# Ranking antibody variants against a bacterial dehydratase

The target, a putative pterin-4-alpha-carbinolamine dehydratase from Koribacter versatilis: MSKTLTDPELQTALGSLHGWAKNGIAIERKYEFKDFLEAMKFVNKVADAAEAAGHHPDIQIVYSRVTLQLTSHDSGGVTHRDIKMAGRLNEIHP

The starting binder, an antibody Fv: VH: QVQLVQSGAEVKKPGASVKVSCKASGYTFTFLNINWVRQAPRQGLEWMGMIIVPDNITRYAQKFKDRVTMTRDTSTSTVYMELSSLRSEDTAVYYCARLEHSLLGLAITYWGQGTLVTVSS VL: DIVMTQTPLSLSVTPGQPASISCRSSESLLLDDGDSLLYWYLHKPGQPPQLLIYLASNRYSGVPDRFSGSGSGTDFTLKISRVEAEDVGVYYCMQTLKEPYTFGGGTKVEIK

Predicted complex (target, then binder):
């Protein structure tokens, strides 16, 4: 059974996760790139990290803009797995 | 690299207050979660609470809740911990430290050098 | 509060010999992804604590491979395969599952 973070726990996590914010039952970070090619290079790095971790963000690509959302649908909210992935993604793009 | 530099040692009398500063550099101040941990002589480490800098949210261990106040000053990239109504039992080295929620899980990774506060009559 | 119990309180170790430190928590620290929110620190006199092991078993950056962590849930072990003079200090386990975050009582390691 996956435990969702309480509001204080989520506040703690987001305080140290550059660029990520709560959005409903998810956390979300938006990125802007120079062009579509640079956006896709980033998305491919995200894909590699997600596969290695076995935990995948929702990825939205609109031209040179990328939005990543992390949640654990089976748990109905943000879990430690989502927070770990957000931290990993911040290593890819600070 | 993150650096946390604390203010110097202090000597206080019982009943007084102390305010210890913790200046951050080498990282964006508004993305810090600063925790305070103390160690009394010949004793272990004790967590006192945290300040979540981006949201200016504080949470304190119940033991200190009525006597501790943590604040931030974004213009100087500095966090302060103030402990009031000091007693001799509050003699300790006080550390500020960065809490990270990342690939490390939820871990304290970088510590200030410590500030000795001595409470004696 | 989650109580963290360390044993032994102190170790006197011949240089080059192994050391083993036990940490037990009053509640399971296990997350549903298999990680335990358990950390090991070394506190040398005159220095701040330094992180050695994160999530029970992972060495932090720059930590020599003679240090290893194991365990899950409530029972954890820190091992030093060959104790060196620079390893002298007090070792603490710490949990961050629930506030207040709590440390074990410490294990002093010294060279005999």
């Amino acid at each position: 059974m996956s435990k969702t973070l309480t509001d204080p726990e989520l506040q703690t996590a987001l305080g140290s996760l550059h660029g990520w914010a709560k959005n409903g039952i998810a956390i979300e970070r938006k990125y802007e790139f120079k062009d579509f090619l640079e956006a896709m290079k980033f998305v491919n790095k995200v894909a590699d990290a997600a596969e290695a971790a076995g935990h995948h963000p929702d990825i939205q690509i609109v031209y040179s803009r990328v939005t990543l959302q992390l949640t654990s649908h089976d748990s109905g909210g943000v879990t430690h797995r989502d927070i770990k992935m957000a931290g990993r993604l911040n290593e890819i793009h600070p | 690299q993150v650096q946390l530099v604390q203010s110097g040692a202090e000597v206080k009398k019982p009943g007084a207050s102390v305010k210890v500063s913790c200046k951050a550099s080498g990282y964006t101040f508004t993305f810090l979660n600063i925790n305070w941990v103390r160690q009394a002589p010949r004793q272990g480490l004790e967590w006192m609470g945290m300040i979540i800098v981006p949201d200016n949210i504080t949470r304190y261990a119940q033991k200190f809740k009525d006597r501790v106040t943590m604040t931030r000053d974004t213009s100087t990239s500095t966090v302060y911990m103030e402990l009031s109504s000091l007693r001799s039992e509050d003699t300790a080295v006080y550390y500020c430290a960065r809490l990270e929620h990342s690939l490390l899980g939820l871990a304290i990774t970088y510590w200030g050098q410590g500030t000795l506060v001595t409470v004696s009559s | 509060d989650i109580v963290m119990t360390q044993t032994p309180l102190s170790l006197s170790v011949t240089p080059g010999q192994p050391a083993s430190i036990s940490c037990r928590s009053s509640e399971s620290l296990l997350l549903d992804d298999g990680d335990s929110l358990l950390y090991w620190y070394l506190h040398k006199p005159g220095q701040p604590p330094q992180l050695l092991i994160y999530l029970a078993s992972n060495r932090y950056s720059g930590v020599p491979d003679r240090f290893s962590g194991s365990g899950s849930g409530t029972d954890f072990t820190l091992k030093i395969s060959r104790v060196e003079a620079e390893d002298v200090g007090v070792y603490y386990c710490m949990q961050t599952l629930k506030e207040p975050y709590t440390f074990g009582g410490g294990t002093k390691v010294e060279i005999k």

The site centers on two helical stretches of the target, Pro8 to Ser16 and His80 to Glu91, along with the N-terminus and the loop around His18. Binder residues carry H: for the heavy chain or L: for the light, numbered sequentially along each chain, while target residues have no prefix.

All structures and effects on binding are computed rather than measured. Each candidate makes one swap in the template, the best design so far.

## 1. Light chain, position 97

Briefly, what does L:p.Leu97Arg do to binding?

It impairs predicted binding, so the template stays. In CDR-L3, the leucine only grazes Glu9. Arginine might seem a natural partner for that acid, but it cannot be placed reliably, leaving the loss unexplained.

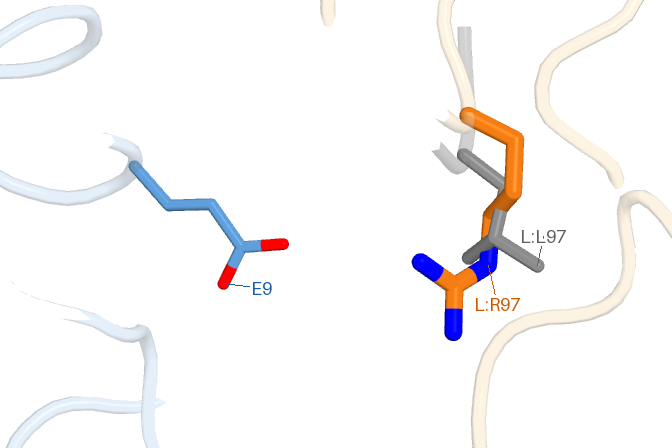
L:p.Leu97Arg beside Glu9, with the old side chain gray, the new one orange and the target blue. The close-ups each come from a single predicted structure, whose polar contacts are dashed; the text goes by what most predictions agree on, which may be fewer bonds.

## 2. Heavy chain, position 32

Could you check whether H:p.Leu32Asn gives the target a stronger partner?

Yes, a far stronger one is predicted, and it becomes the template. This CDR-H1 leucine brushes Gly15, and asparagine brushes Gly15 and Ser16. Such faint contacts do not explain the large gain, though a polar group may suit these surroundings better.

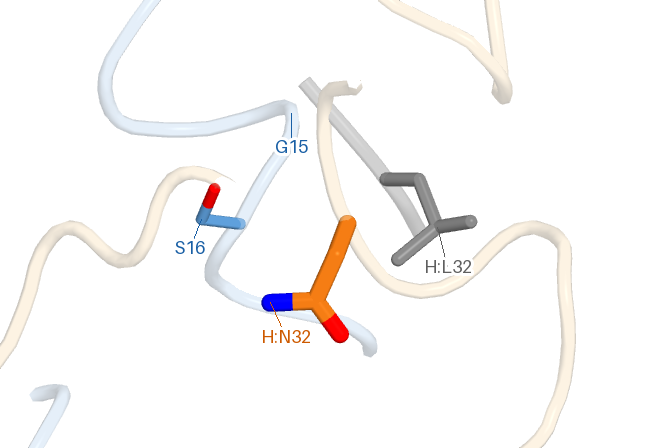
H:p.Leu32Asn with target residues Gly15 and Ser16.

## 3. Heavy chain, position 31

Does H:p.Phe31Gln weaken or strengthen the binder's grip?

Neither: the modelled grip is essentially unchanged, and phenylalanine stays. Its ring rests against His18 from CDR-H1. Glutamine keeps that contact and adds a hydrogen bond to it, while H:Asn32 settles against Ser16 and H:Leu103 against Lys84. These additions may simply offset the loss of the ring.

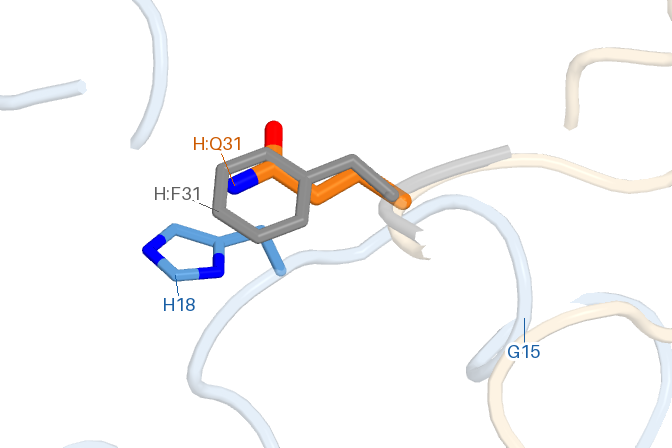
H:p.Phe31Gln with target residues Gly15 and His18.

## 4. Heavy chain, position 54

In short, how does H:p.Pro54Lys affect binding?

It improves computed binding and is carried forward. Proline in CDR-H2 lies against Gly15, whereas lysine hydrogen-bonds to the backbone of Leu14. That bond need not be the cause, since removing proline also frees the loop's backbone and may let it sit more comfortably.

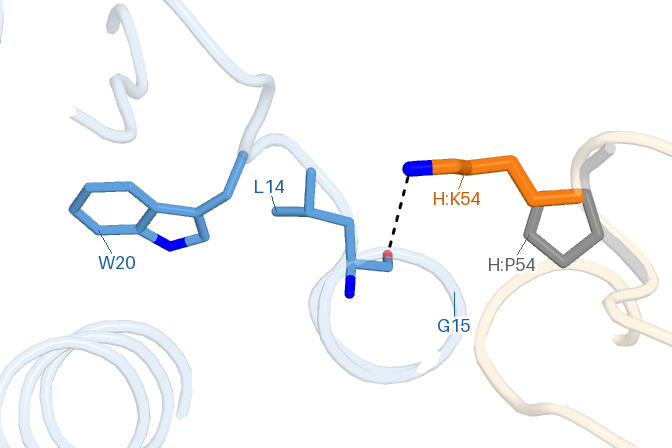
H:p.Pro54Lys with target residues Leu14, Gly15 and Trp20.

## 5. Heavy chain, position 32

Does H:p.Asn32Tyr give the target a stronger partner than the template?

Yes, a slightly stronger one by prediction, and tyrosine is adopted. Like asparagine, it only skims Gly15 and Ser16. Hydrogen bonds from H:Arg59 to Gln11 and from the H:Leu99 backbone to Ser16 disappear, so the contacts do not account for the gain.

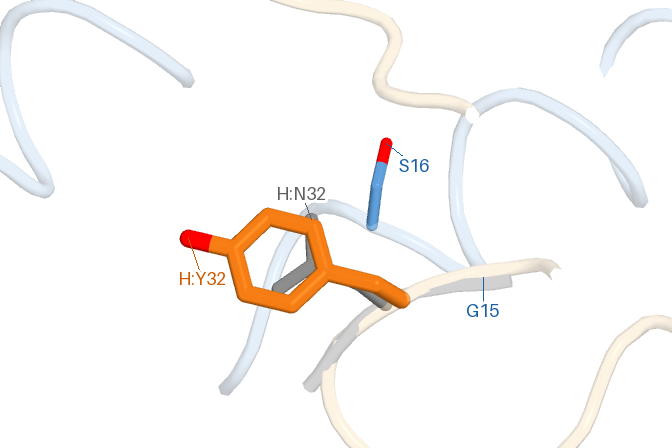
H:p.Asn32Tyr with target residues Gly15 and Ser16.

## 6. Heavy chain, position 103

Could you tell me whether H:p.Leu103Glu weakens or strengthens the grip?

Neither: the predicted grip is about the same, and leucine remains. Both side chains lean on Arg88 from CDR-H3. Glutamate adds a salt bridge to it but sits near the negative Glu91, so attraction and repulsion may cancel. L:Asp32 also loses its packing with Ser2 and its bond to the Lys3 backbone.

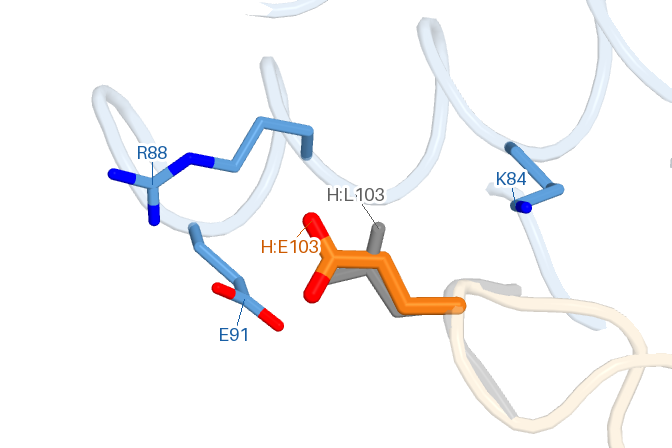
H:p.Leu103Glu with target residues Lys84, Arg88 and Glu91.

## 7. Heavy chain, position 103

Briefly, what does H:p.Leu103Tyr do to binding?

It has no clear computed effect, so the template stands. Tyrosine spans Arg88 and Glu91, where leucine meets only Arg88. Meanwhile H:Arg59 trades a hydrogen bond to the Pro8 backbone for one to Gln11. Covering more of this charged patch appears to bring little.

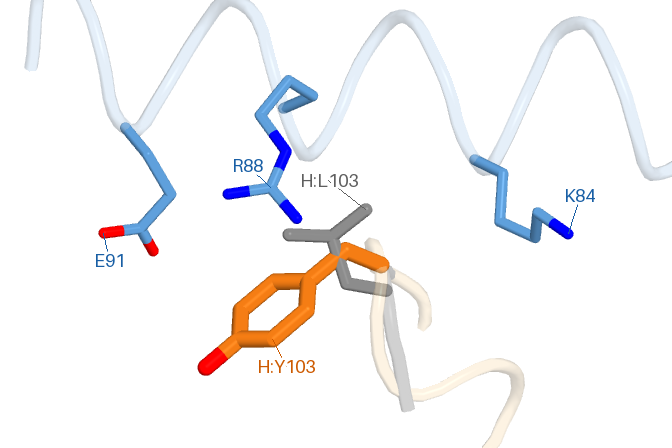
H:p.Leu103Tyr with target residues Lys84, Arg88 and Glu91.

## 8. Heavy chain, position 101

Could you check whether H:p.His101Ala makes a stronger partner?

Yes, it is predicted to be slightly stronger and becomes the template. This CDR-H3 histidine contacts Ala13 and Ile83, hydrogen-bonds to His80, and bonds to Ser16 through its own backbone. Alanine instead nestles among Ala13, Ser16 and Leu17.

The backbones of H:Asn33 and H:Leu99 gain hydrogen bonds to Ser16, and H:Arg59 regains its bond to Gln11. A small side chain may let the neighboring loops seat better on the helix.

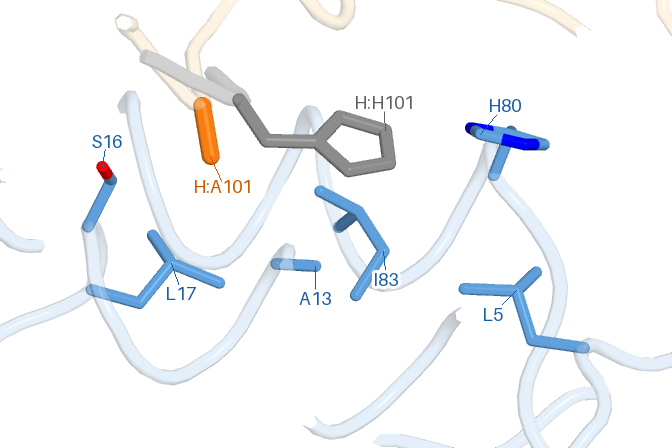
H:p.His101Ala with target residues Ala13, Ser16, Leu17, His80 and Ile83.

## 9. Light chain, position 35

Does L:p.Asp35Lys weaken or strengthen the hold on the target?

It weakens the modelled hold and is dropped. The CDR-L1 aspartate forms a salt bridge with Lys84, which the new lysine scarcely reaches. H:Leu106 gains contact with Ala13, but L:Asp32 loses packing and a hydrogen bond with Ser2. Replacing an attractive charge pair with like charges is the likely cost.

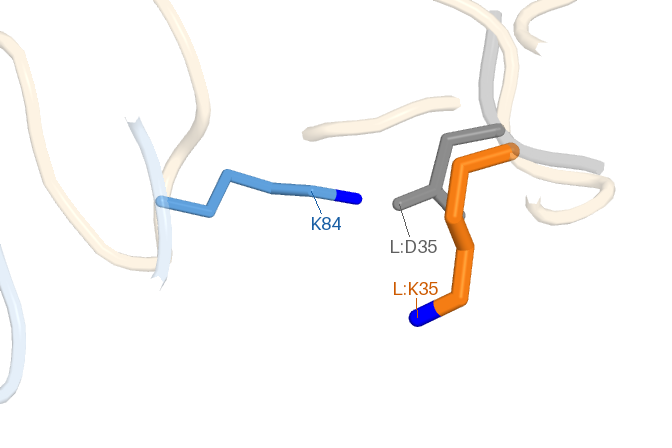
L:p.Asp35Lys with target residue Lys84.

## 10. Heavy chain, position 33

In short, how does H:p.Asn33Gln affect binding?

It impairs predicted binding, so asparagine stays in CDR-H1. Both residues hydrogen-bond to the Thr12 backbone, but glutamine loses the fit against Gly15 and bonds to Ser16 through its side chain instead of its backbone.

H:Ile52 and H:Leu106 gain packing, while the H:Lys54 bond to Leu14, the H:Ala101 contact with Ser16 and an L:Asp32 bond to Ser2 vanish. The extra methylene probably disturbs a close fit.

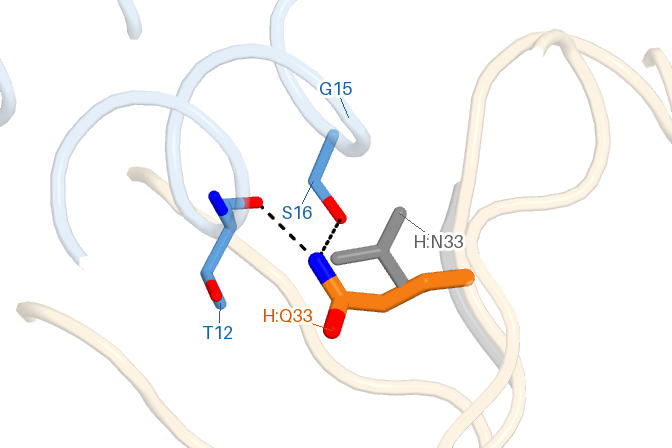
H:p.Asn33Gln with target residues Thr12, Gly15 and Ser16.

## 11. Light chain, position 31

Does L:p.Leu31Gly offer the target a stronger partner?

No, a weaker one is predicted, and the template holds. Leucine in CDR-L1 presses against His80, while glycine makes no lasting contact. L:Asp32 also loses a hydrogen bond to Ser2. New packing by H:Ile52, H:Leu103 and H:Leu106 apparently cannot make up for the missing side chain and a possibly looser loop.

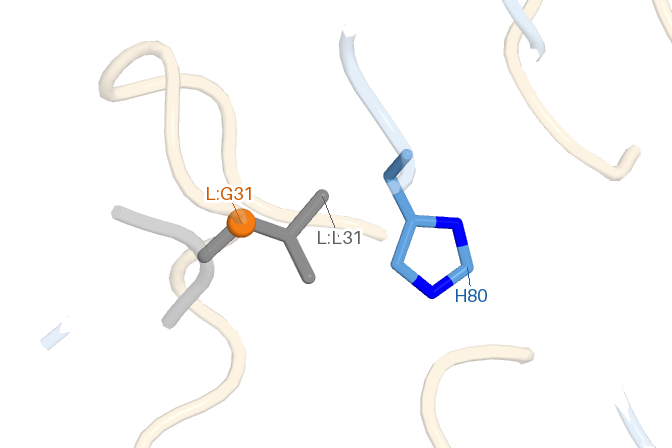
L:p.Leu31Gly with target residue His80.

## 12. Heavy chain, position 54

Could you tell me whether H:p.Lys54Ser loosens or tightens the grip?

Neither: the computed grip hardly moves, and lysine is kept. Serine gives up the hydrogen bond to the Leu14 backbone and merely brushes Gly15. This suggests that the earlier gain here owes more to removing proline than to lysine's bond.

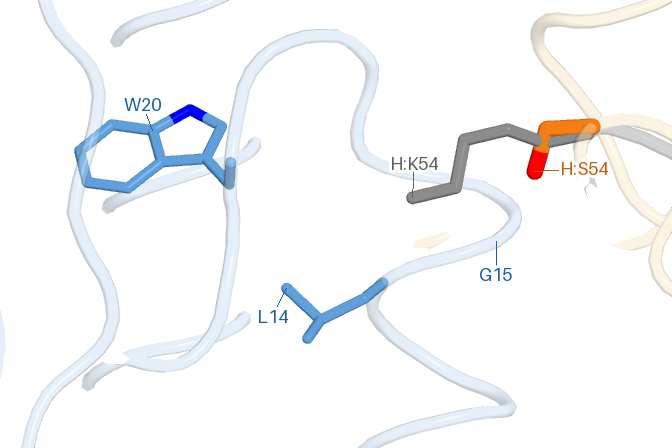
H:p.Lys54Ser with target residues Leu14, Gly15 and Trp20.

## 13. Heavy chain, position 106

Briefly, what does H:p.Leu106Met do to binding?

It leaves predicted binding about level and is not adopted. The CDR-H3 leucine just reaches Thr12 and Ala13, while the more flexible methionine lies firmly against both. The contacts do not show why that closer fit earns nothing.

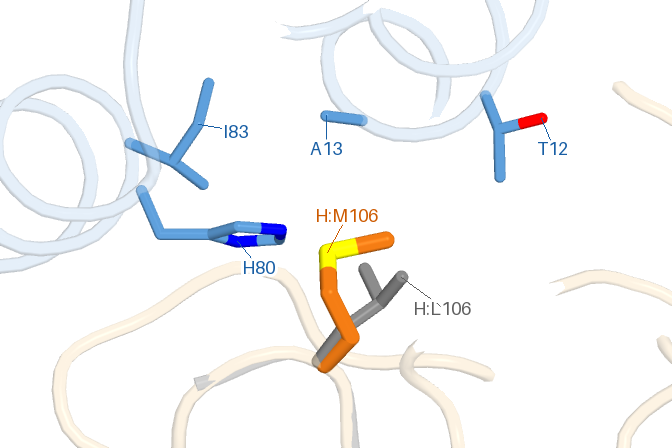
H:p.Leu106Met with target residues Thr12, Ala13, His80 and Ile83.

## 14. Heavy chain, position 99

Could you check whether H:p.Leu99Phe gives the target a stronger partner?

Yes, it is modelled as stronger and becomes the template. Phenylalanine keeps this CDR-H3 position's backbone hydrogen bond to Ser16 and adds packing against Thr12. At His80, H:Leu106 gains contact as L:Leu37 loses it. The ring plausibly fills space beside the helix that leucine leaves open.

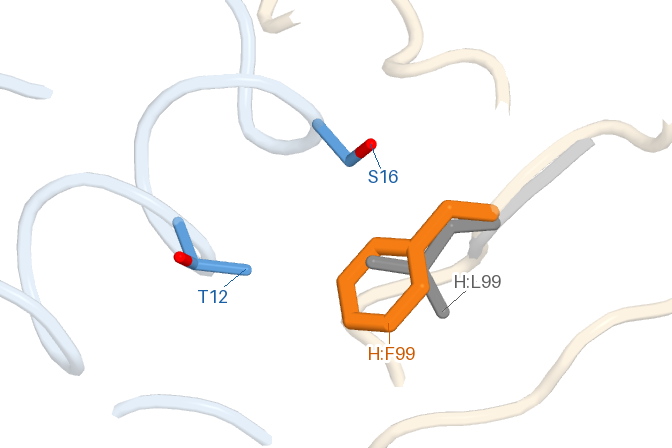
H:p.Leu99Phe with target residues Thr12 and Ser16.

## 15. Light chain, position 32

Does L:p.Asp32Trp weaken or strengthen the binder's grip?

Neither: the expected grip is much the same, so aspartate stays in CDR-L1. It touches Ser2 and hydrogen-bonds to the backbones of Ser2 and Lys3. Tryptophan covers Met1 and Ser2 and bonds to the Met1 backbone, while H:Ala101 regains contact with Ser16. The target's N-terminus may be pliable enough to accept either.

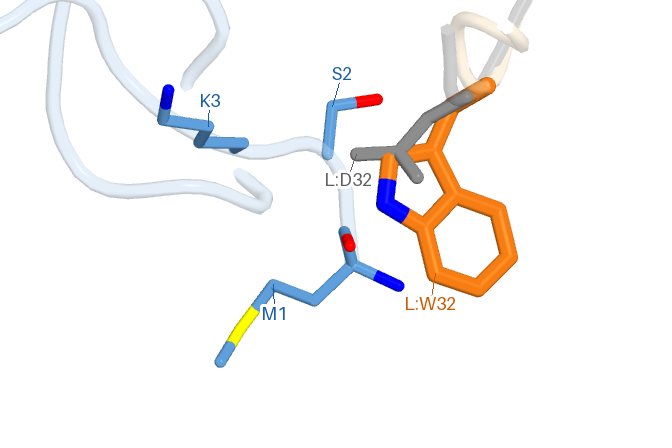
L:p.Asp32Trp with target residues Met1, Ser2 and Lys3.

## 16. Light chain, position 33

In short, how does L:p.Asp33Trp affect binding?

It makes little predicted difference, and the template is unchanged. The CDR-L1 aspartate rests on Arg81 and forms a salt bridge with Lys84. Tryptophan loses the bridge but spreads over Thr79, His80 and Arg81, and L:Leu37 returns to His80. Broader packing may compensate for the lost charge pair.

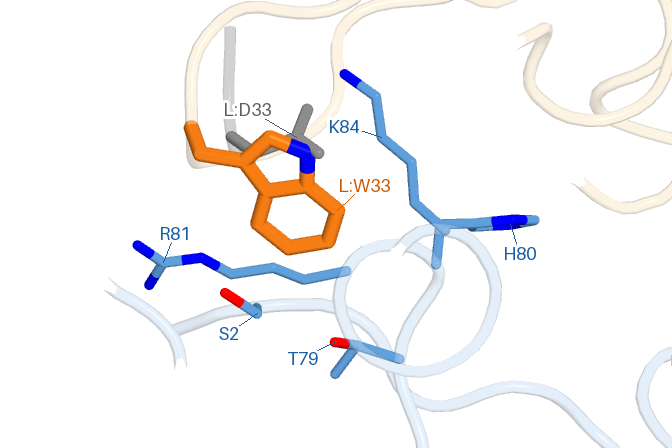
L:p.Asp33Trp with target residues Thr79, His80, Arg81 and Lys84.

## Which design ranks highest?

Candidate 14 does, with a confidently modelled interface and far better predicted binding than the start. It carries H:p.Leu32Tyr + H:p.Pro54Lys + H:p.Leu99Phe + H:p.His101Ala, and its light chain is unchanged.

Its sequence: VH: QVQLVQSGAEVKKPGASVKVSCKASGYTFTFYNINWVRQAPRQGLEWMGMIIVKDNITRYAQKFKDRVTMTRDTSTSTVYMELSSLRSEDTAVYYCARFEASLLGLAITYWGQGTLVTVSS VL: DIVMTQTPLSLSVTPGQPASISCRSSESLLLDDGDSLLYWYLHKPGQPPQLLIYLASNRYSGVPDRFSGSGSGTDFTLKISRVEAEDVGVYYCMQTLKEPYTFGGGTKVEIK

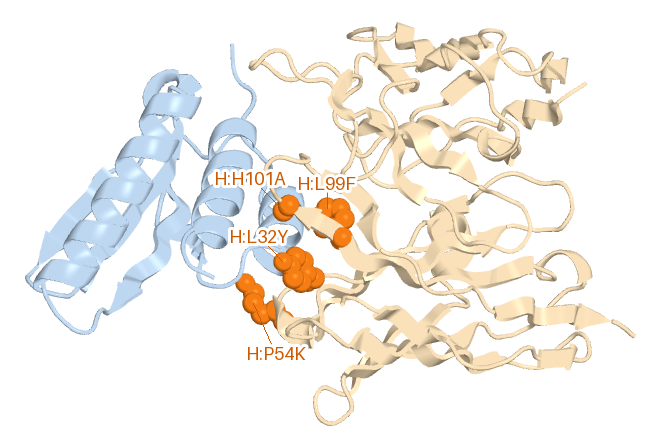
The whole final complex, with the target pale blue, the binder pale orange and side chains that differ from the start as orange spheres.

## What does this target want from a binder?

Along the helix bearing Thr12 and Ser16, the predictions favor a close fit: asparagine at H:33, an aromatic ring at H:99 and, slightly, a small residue at H:101. H:Met50, H:Ile52, H:Ile57 and H:Arg59 also line this helix but are untested. At H:32, asparagine or tyrosine is strongly preferred to leucine despite little direct contact, and at H:54, lysine or serine is preferred to proline.

On the other helix, the predictions favor a hydrophobic side chain at L:31 against His80 and an acid at L:35 facing Lys84. Positions H:31, H:103, H:106, L:32 and L:33 tolerate the alternatives tried without benefit, so added contacts alone are a poor guide.

The predictions argue against lengthening H:Asn33, stripping the side chain from L:Leu31, reversing the charge of L:Asp35 or placing arginine at L:97.